Mutations in a minibinder against a phage tail assembly chaperone

The target was a tail assembly chaperone from Caudoviricetes: MTNIFKLDDIRSAAERRFAPTKFELGDGTVVTLPSVLRLGEKAREKVFAAIDEITDIQDQDDKDDSEVAEAVVEVTGRILAEVADRPKKLLASLEHDDIEVQAHLYMTVLTRWTKEVQMGEAESSPS

The starting design was a minibinder of 63 residues: NSDPNGPITAREMLRLLANALLHAKLIWQLENNSSSERAADLRRRIREAKAIVDRLQAKYDNS

This is the structural model for those sequences.
């Protein structure tokens, strides 16, 4: 038995790896986030610099849960504002008075955006 | 409500955020700096970051 690689599966994995992530808002507007692999250098540097900001917050034992949730919203919001083609519309559709709910909404968008890169890497396996 | 079966906590969301971005950064580095020697280390770190993301994402999805 030999392993057979399906070319269509390989093509699909490559397409997902570089494909943008799209979100349809309640009014039918579509907001687009490019693949992390396709960010311009300036946007990419800002997004990756957020890792250092988050690490600093993680090391601070004196922040309570509410302060941490505010940091999640602030950092995630800045990332989404940097990468989305319609950042004001996106962030307005995700606004919420409860900081924990808002953090949850922001994280849903961000994790979907970064998940497509992960799946593209994994999907290149033989069938 | 804070408990092991409750919604993802703010600190867990922060950890998820850090590891999701780290995972994406490592993949970018693999695509742009892949000597064969460094590629093995990057693939290991990618797997480690992905494992953390998957665990926290499962908790997030159950929230």
């Amino acid at each position: 038995m030999t392993n057979i690689f399906k070319l269509d599966d390989i093509r699909s994995a490559a397409e997902r790896r570089f494909a943008p992530t799209k979100f349809e808002l309640g009014d039918g507007t579509v907001v687009t986030l490019p693949s992390v692999l396709r960010l311009g250098e300036k946007a990419r540097e800002k997004v990756f610099a957020a890792i250092d900001e988050i690490t600093d917050i993680q090391d601070q034992d004196d922040k309570d849960d509410s302060e941490v949730a505010e940091a999640v919203v602030e950092v995630t919001g800045r990332i989404l504002a940097e990468v989305a083609d319609r950042p004001k519309k996106l962030l307005a559709s995700l606004e919420h008075d409860d900081i924990e709910v808002q953090a949850h909404l922001y994280m849903t968008v961000l994790t979907r955006w970064t998940k497509e890169v992960q799946m593209g890497e994994a999907e290149s396996s033989p069938s | 409500n804070s408990d092991p079966n409750g919604p993802i906590t703010a600190r867990e969301m922060l950890r998820l955020l850090a590891n999701a971005l780290l995972h994406a950064k490592l993949i970018w580095q693999l695509e742009n700096n892949s000597s064969s020697e460094r590629a093995a280390d990057l693939r290991r770190r990618i797997r480690e970051a992905k494992a953390i993301v998957d665990r926290l994402q499962a908790k997030y999805d159950n929230s």

Let us begin with the site, which was mostly helical. The binder's first helix lay along hydrophobic target residues including Val68, Met107, Ile54, Ile51, Phe48 and Leu37, with charged ones such as Asp65, Asp52 and Arg17 nearby. Its second helix reached target His104 and Thr108 through Tyr60. All structures and outcomes here were computed, and none was measured. Each mutant was built on the running best, at first the starting design, and compared with it.

1. Upon mutation of binder Leu17 to Ile, the complex was predicted to form about as readily. Isoleucine rested against target Ile54, Met107 and Leu110, just as leucine had. Moving the branch point of this hydrophobic side chain apparently mattered little, although binder Leu21 slipped away from target Ile79. The starting design stayed.

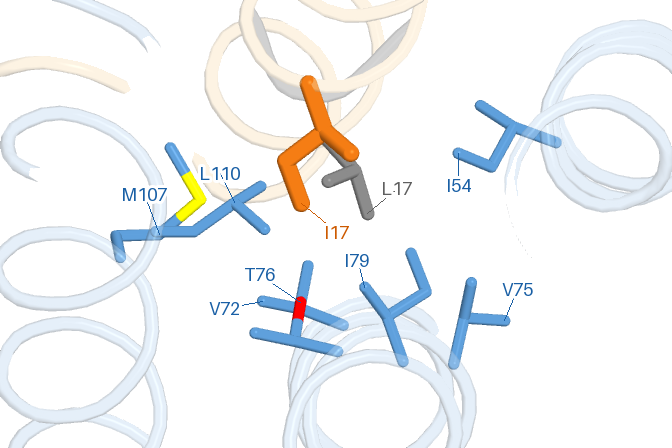
Binder Leu17 to Ile, with the old side chain gray, the new one orange, and target residues including Ile54, Met107 and Leu110 blue. In every panel, a dashed line is a polar contact in that particular model; the text goes by what most predictions agree on, which may be fewer bonds.

2. In the mutant combining binder Leu21 to Lys with Val53 to Ala, predicted recognition of the target was far poorer. Leucine had nestled against target Ile51 and Ile79. Lysine kept Ile51, lost Ile79, and reached Phe48 and Asp52, forming a salt bridge with the latter. Binder position 53 only grazed target Gln118 either way. Putting a charge in a hydrophobic spot probably cost more than the salt bridge repaid, though neither mutation was tested alone.

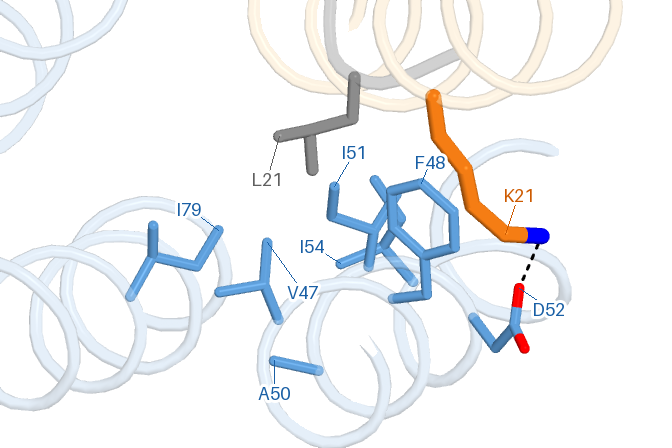
Binder Leu21 to Lys among target Phe48, Ile51, Asp52 and Ile79.

3. Changing binder Leu17 to Ala had essentially no effect on modelled binding. Alanine still touched target Met107 but was too short for Ile54 and Leu110. You might expect a penalty for removing so much hydrophobic surface, and its absence suggests that leucine had offered little net benefit here.

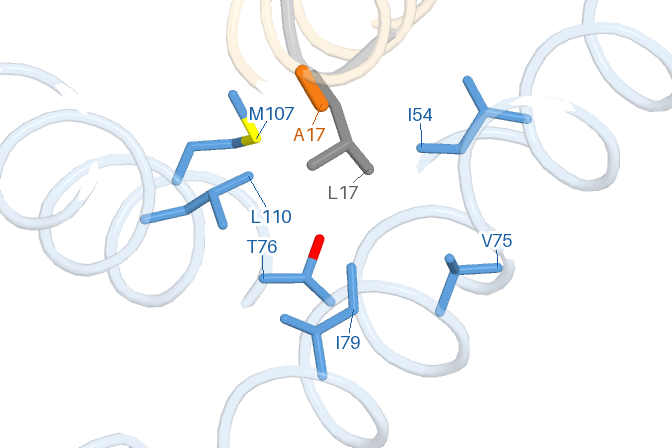
Binder Leu17 to Ala beside target Ile54, Met107 and Leu110.

4. With binder Trp28 to Val and Glu31 to Tyr in place, predicted binding stayed about level. Valine kept tryptophan's target partners, Leu37, Arg44 and Phe48, and added Val36. Tyrosine exchanged glutamate's salt bridge to target Arg17 for packing against Phe18 and Leu37. Both mutations may have been harmless, or their effects may have cancelled. Neither was kept.

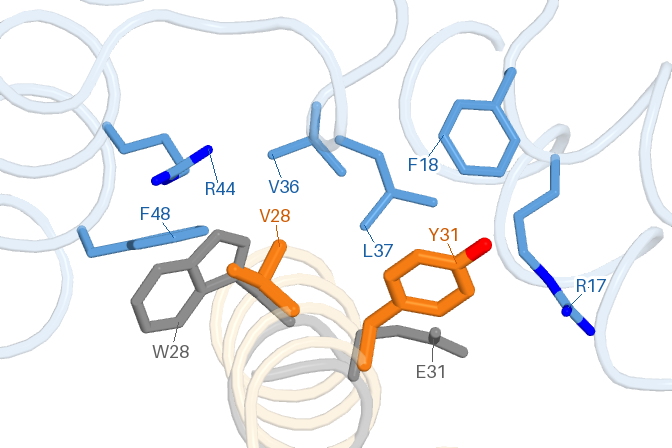
Binder Trp28 to Val and Glu31 to Tyr, with target Arg17, Phe18, Val36, Leu37, Arg44 and Phe48.

5. Against the running best, binder Ile8 to Thr likely tied on computed binding. This position sat in a loop, where neither side chain made lasting contact with the target. Elsewhere, binder Ile27 and Arg43 picked up target Met119, while binder His23 let go of target Gln118, but such rearrangements brought no evident advantage.

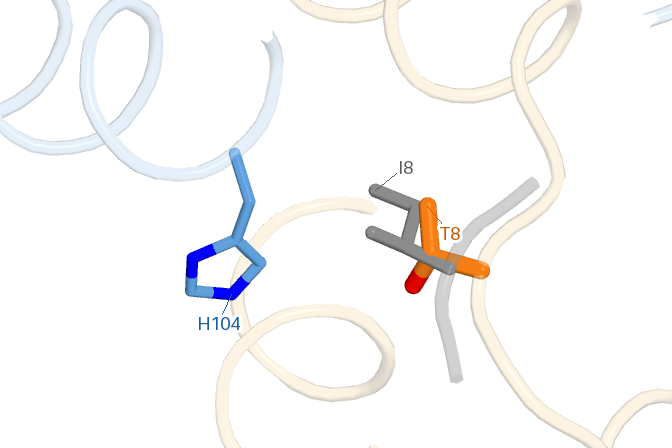
Binder Ile8 to Thr, shown with target His104.

6. Upon mutation of binder Glu31 to Ser, the modelled complex formed about as readily. Glutamate, late in the first helix, had made a salt bridge with target Arg17 while also lying near the negative charge of target Glu121. Serine only brushed target Arg17 and Leu37. One reading is that an attraction and a repulsion disappeared together.

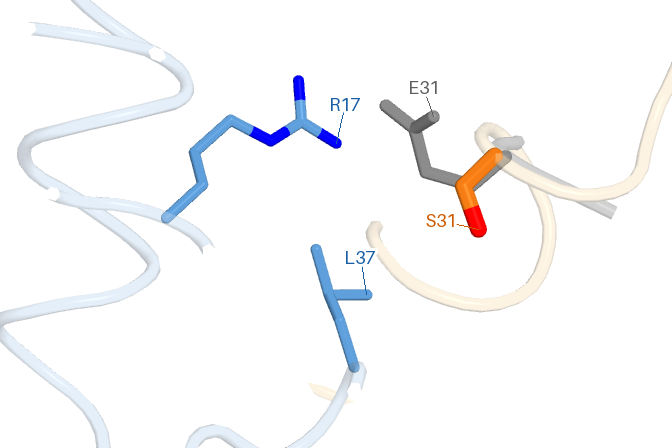
Binder Glu31 to Ser near target Arg17 and Leu37.

7. In the binder's Glu31 to Ala mutant, predicted recognition of the target was intact. Alanine likewise gave up the salt bridge and scarcely reached target Arg17 and Leu37. Since alanine is serine without the hydroxyl, the position did not seem to need a polar group at all.

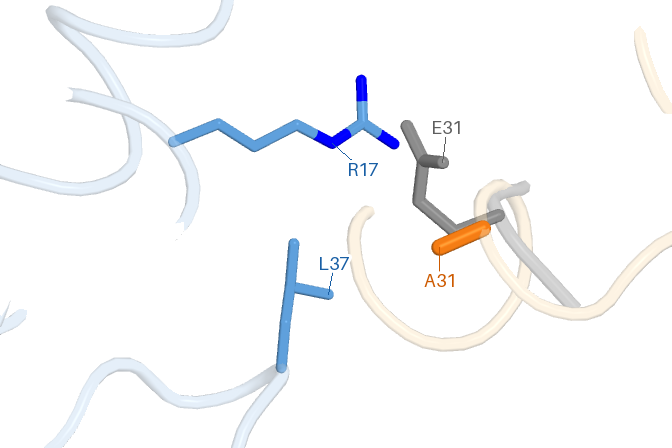
Binder Glu31 to Ala near target Arg17 and Leu37.

8. Changing binder Glu31 to Arg was roughly neutral for predicted binding. Reversing the charge removed the salt bridge to target Arg17, and the long side chain leaned on target Phe18 and Leu37 instead. Negative, neutral and positive residues had now fared alike here, and the starting design remained the running best.

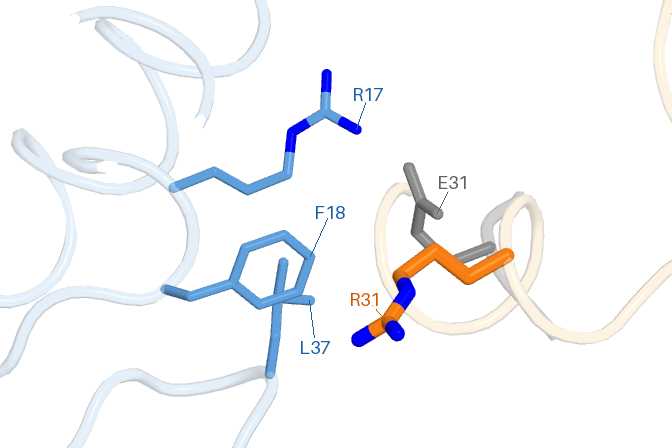
Binder Glu31 to Arg with target Arg17, Phe18 and Leu37.

9. With binder Trp28 to Met and Tyr60 to Thr in place, predicted binding fell. Methionine preserved the contacts with target Leu37, Arg44 and Phe48. On the second helix, however, tyrosine had lain against target His104, Met107 and Thr108 and hydrogen bonded to His104 and Thr108, whereas the shorter threonine held on to nothing. That lost reach is the likelier cause, although a cost from methionine cannot be excluded.

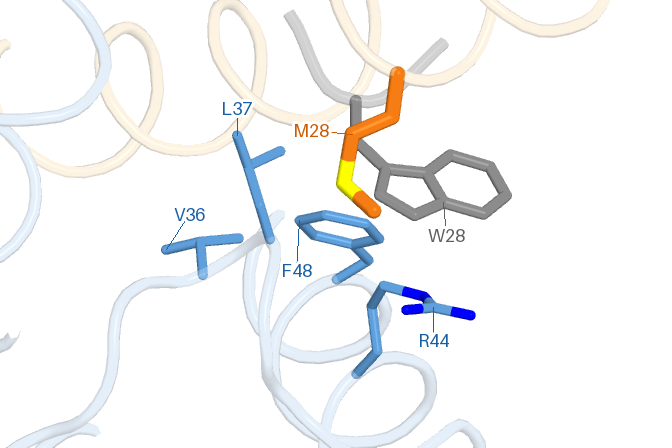
Binder Trp28 to Met among target Val36, Leu37, Arg44 and Phe48.

10. Against the running best, binder Ala10 to Phe together with Ile27 to His won on predicted binding. Early in the first helix, alanine had touched target Asp65, Val68 and Ala69. Phenylalanine kept these and extended to Ala103 and Met107, while neighbouring binder Arg11 gained a salt bridge to target Asp65. Histidine lost isoleucine's contact with target Val117 and only skimmed Leu37 in this model. The phenyl ring plausibly filled hydrophobic space that alanine had left open, but the gain belonged to the pair. Both mutations were carried forward.

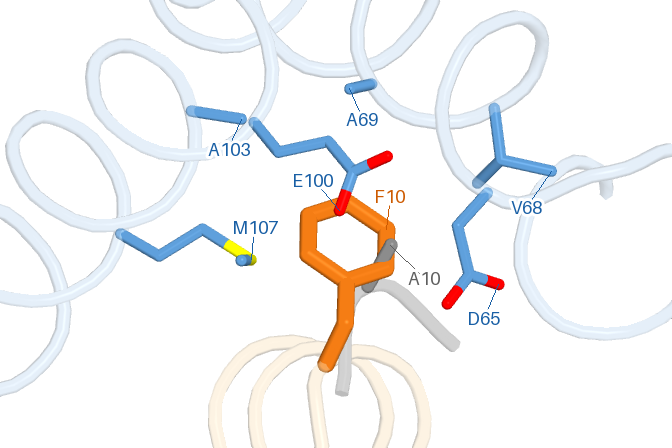
Binder Ala10 to Phe among target Asp65, Val68, Ala69, Ala103 and Met107.

11. Upon mutation of binder Ala18 to Ser, the complex was expected to form about as readily as with the new running best. Alanine had made only glancing contact with target Ile54 and Gln58, and serine added a hydrogen bond to Gln58. Such a bond often just replaces one to water, which may explain the tie. Alanine stayed.

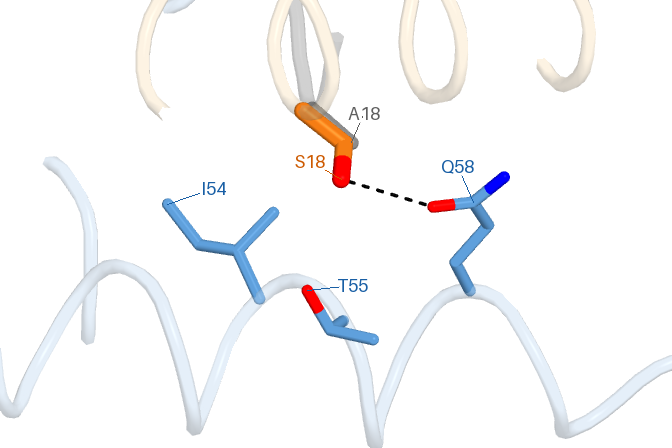
Binder Ala18 to Ser beside target Ile54, Thr55 and Gln58.

12. In the mutant pairing binder Phe10 to Leu with Glu31 to Arg, modelled recognition was about unchanged. Leucine held target Asp65, Val68 and Ala69 but fell short of Ala103 and Met107. Arginine replaced the salt bridge to target Arg17 with a hydrogen bond to the backbone of target Leu37. Meanwhile, binder Leu14 and Leu17 regained target Ile54. An aromatic ring at binder position 10 thus seemed dispensable, at least in this combination. The running best kept Phe10 and Glu31.

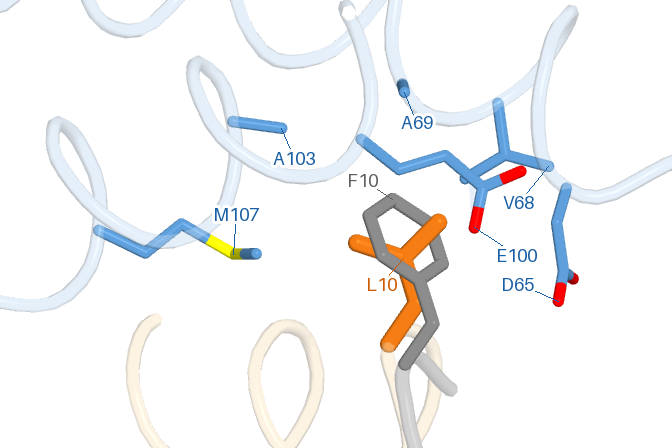
Binder Phe10 to Leu among target Asp65, Val68, Ala69, Ala103 and Met107.

13. Binder Met13 to His combined with Lys25 to Phe was strongly unfavorable for predicted binding. Methionine had lain across target His104, Met107 and Thr108, while histidine hardly reached His104. Lysine had touched target Phe48 and paired with Asp52. Phenylalanine gave up that salt bridge and settled among target Val36, Val47, Phe48, Ile51, Trp113 and Thr114. The whole binder shifted, and its Phe10 lost target Val68 and Met107. Richer packing at one spot may have come at the expense of the overall fit, though either mutation could have driven the shift.

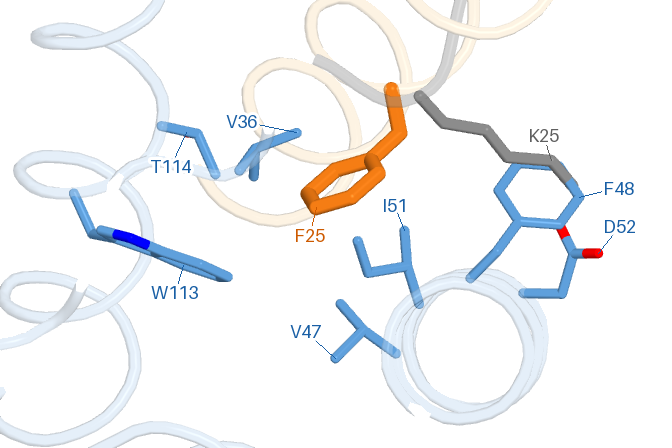
Binder Lys25 to Phe with target Val36, Phe48, Ile51, Asp52 and Trp113.

14. With binder Leu17 to Thr in place, predicted binding rose. In the running best, leucine had touched target Met107 and Leu110, whereas threonine touched Met107 and Thr111. Binder Leu21 took over target Leu110, and binder Lys25 gained target Ile51. Perhaps the compact threonine let its neighbours settle while keeping some packing of its own. Recall, though, that alanine and isoleucine had only tied, so neither small size nor branching alone explains it, and those tests predated binder Phe10 and His27. Thr17 was carried forward.

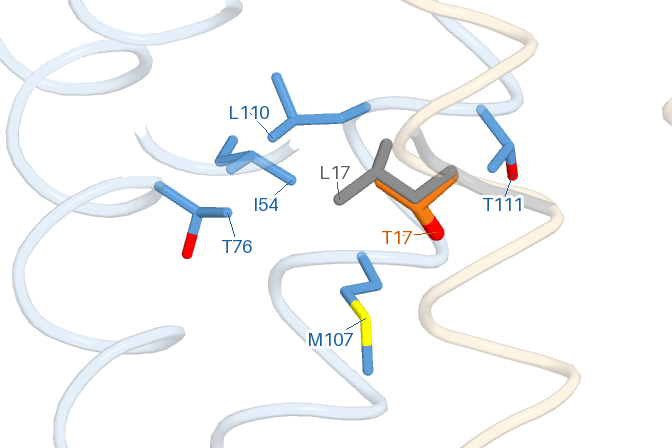
Binder Leu17 to Thr beside target Met107, Leu110 and Thr111.

15. Against the running best, binder Met13 to Tyr together with Val53 to Leu lost on computed binding. Tyrosine kept target His104 and hydrogen bonded to Thr108, but gave up methionine's contact with Met107. Leucine lost valine's faint touch on target Gln118. Again the binder moved, and its Phe10 came away from target Val68 and Met107. Both mutants with a ring at binder position 13 behaved this way, hinting that flexible methionine fitted better, although each carried a second mutation.

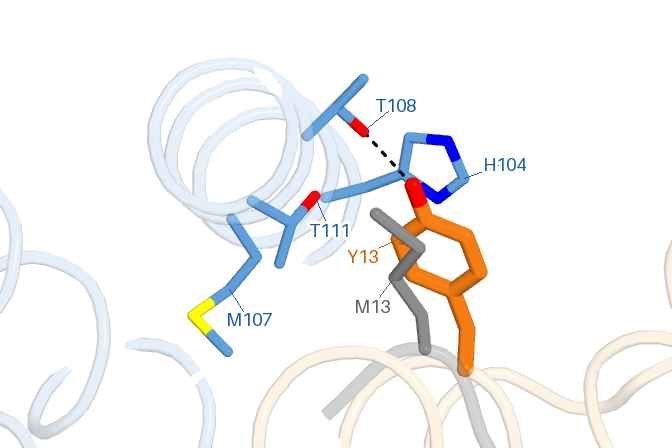
Binder Met13 to Tyr with target His104, Met107, Thr108 and Thr111.

16. Upon mutation of binder Leu22 to Ser and Lys50 to Arg, the complex was predicted to form about as readily. Position 22 remained at the fringe, near target Ile51. On the second helix, lysine had rested against target Glu121, and arginine made a salt bridge there and a hydrogen bond to the backbone of target Gln118. These polar links may have gained little over contact with water, and the pair was not kept.

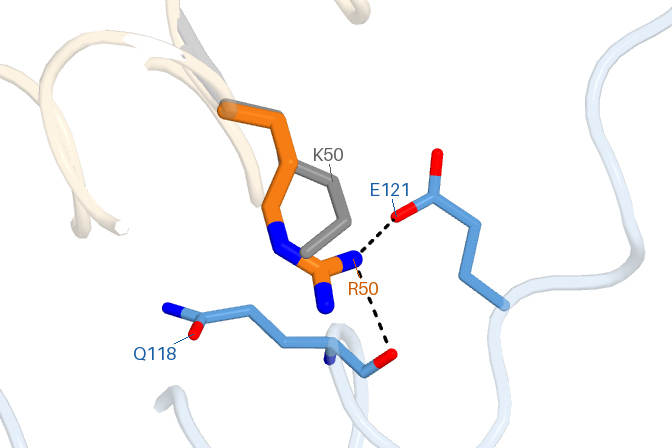
Binder Lys50 to Arg near target Gln118 and Glu121.

The best design overall was therefore mutant 14: NSDPNGPITFREMLRLTANALLHAKLHWQLENNSSSERAADLRRRIREAKAIVDRLQAKYDNS

It carried Ala10 to Phe, Leu17 to Thr and Ile27 to His. Its predicted binding was far better than that of the start, and its interface was modelled with confidence. In this structure, binder His27 hydrogen bonded to target Arg17 and Glu121 and lay against Val117, another reason not to credit phenylalanine alone for mutant 10.

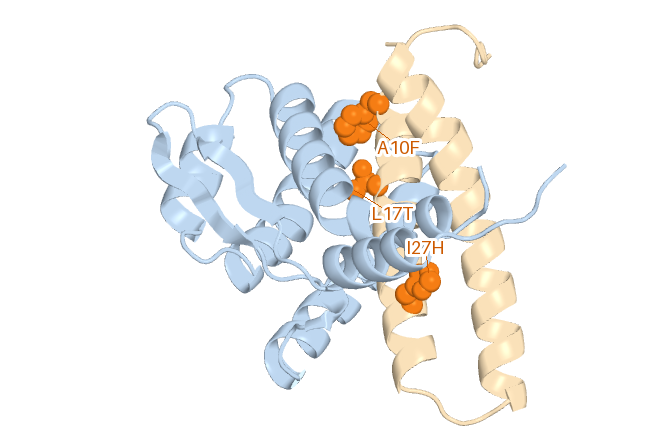
The whole final complex, with the target pale blue, the binder pale orange, and the mutated side chains Phe10, Thr17 and His27 as orange spheres.

So what did this target want from a binder? The predictions favored a first helix with a largely hydrophobic face: a bulky residue at position 10 by target Val68 and Ala69, flexible Met13 on target Met107, Leu14 by target Ile57 and Val72, and Leu21 against target Ile51 and Leu110. Between them, threonine did best at position 17. Binder Trp28 covered target Leu37 and Phe48, though valine served there in one paired mutant.

Around that face, the favored design set binder Arg11 against target Asp65, binder Lys25 against target Asp52, and binder His27 between target Arg17 and Glu121. On the second helix, Tyr60 supplied the length and hydroxyl to reach target His104 and Thr108. Binder position 31 accepted varied chemistry, and extra polar bonds from positions 18 and 50 brought no predicted gain.

The warnings all came from paired mutations, so they are less certain. The predictions argued against a charge at binder position 21, rings at 13 or 25, and a short side chain at 60, and they did not reward new local contacts when the binder as a whole shifted out of place.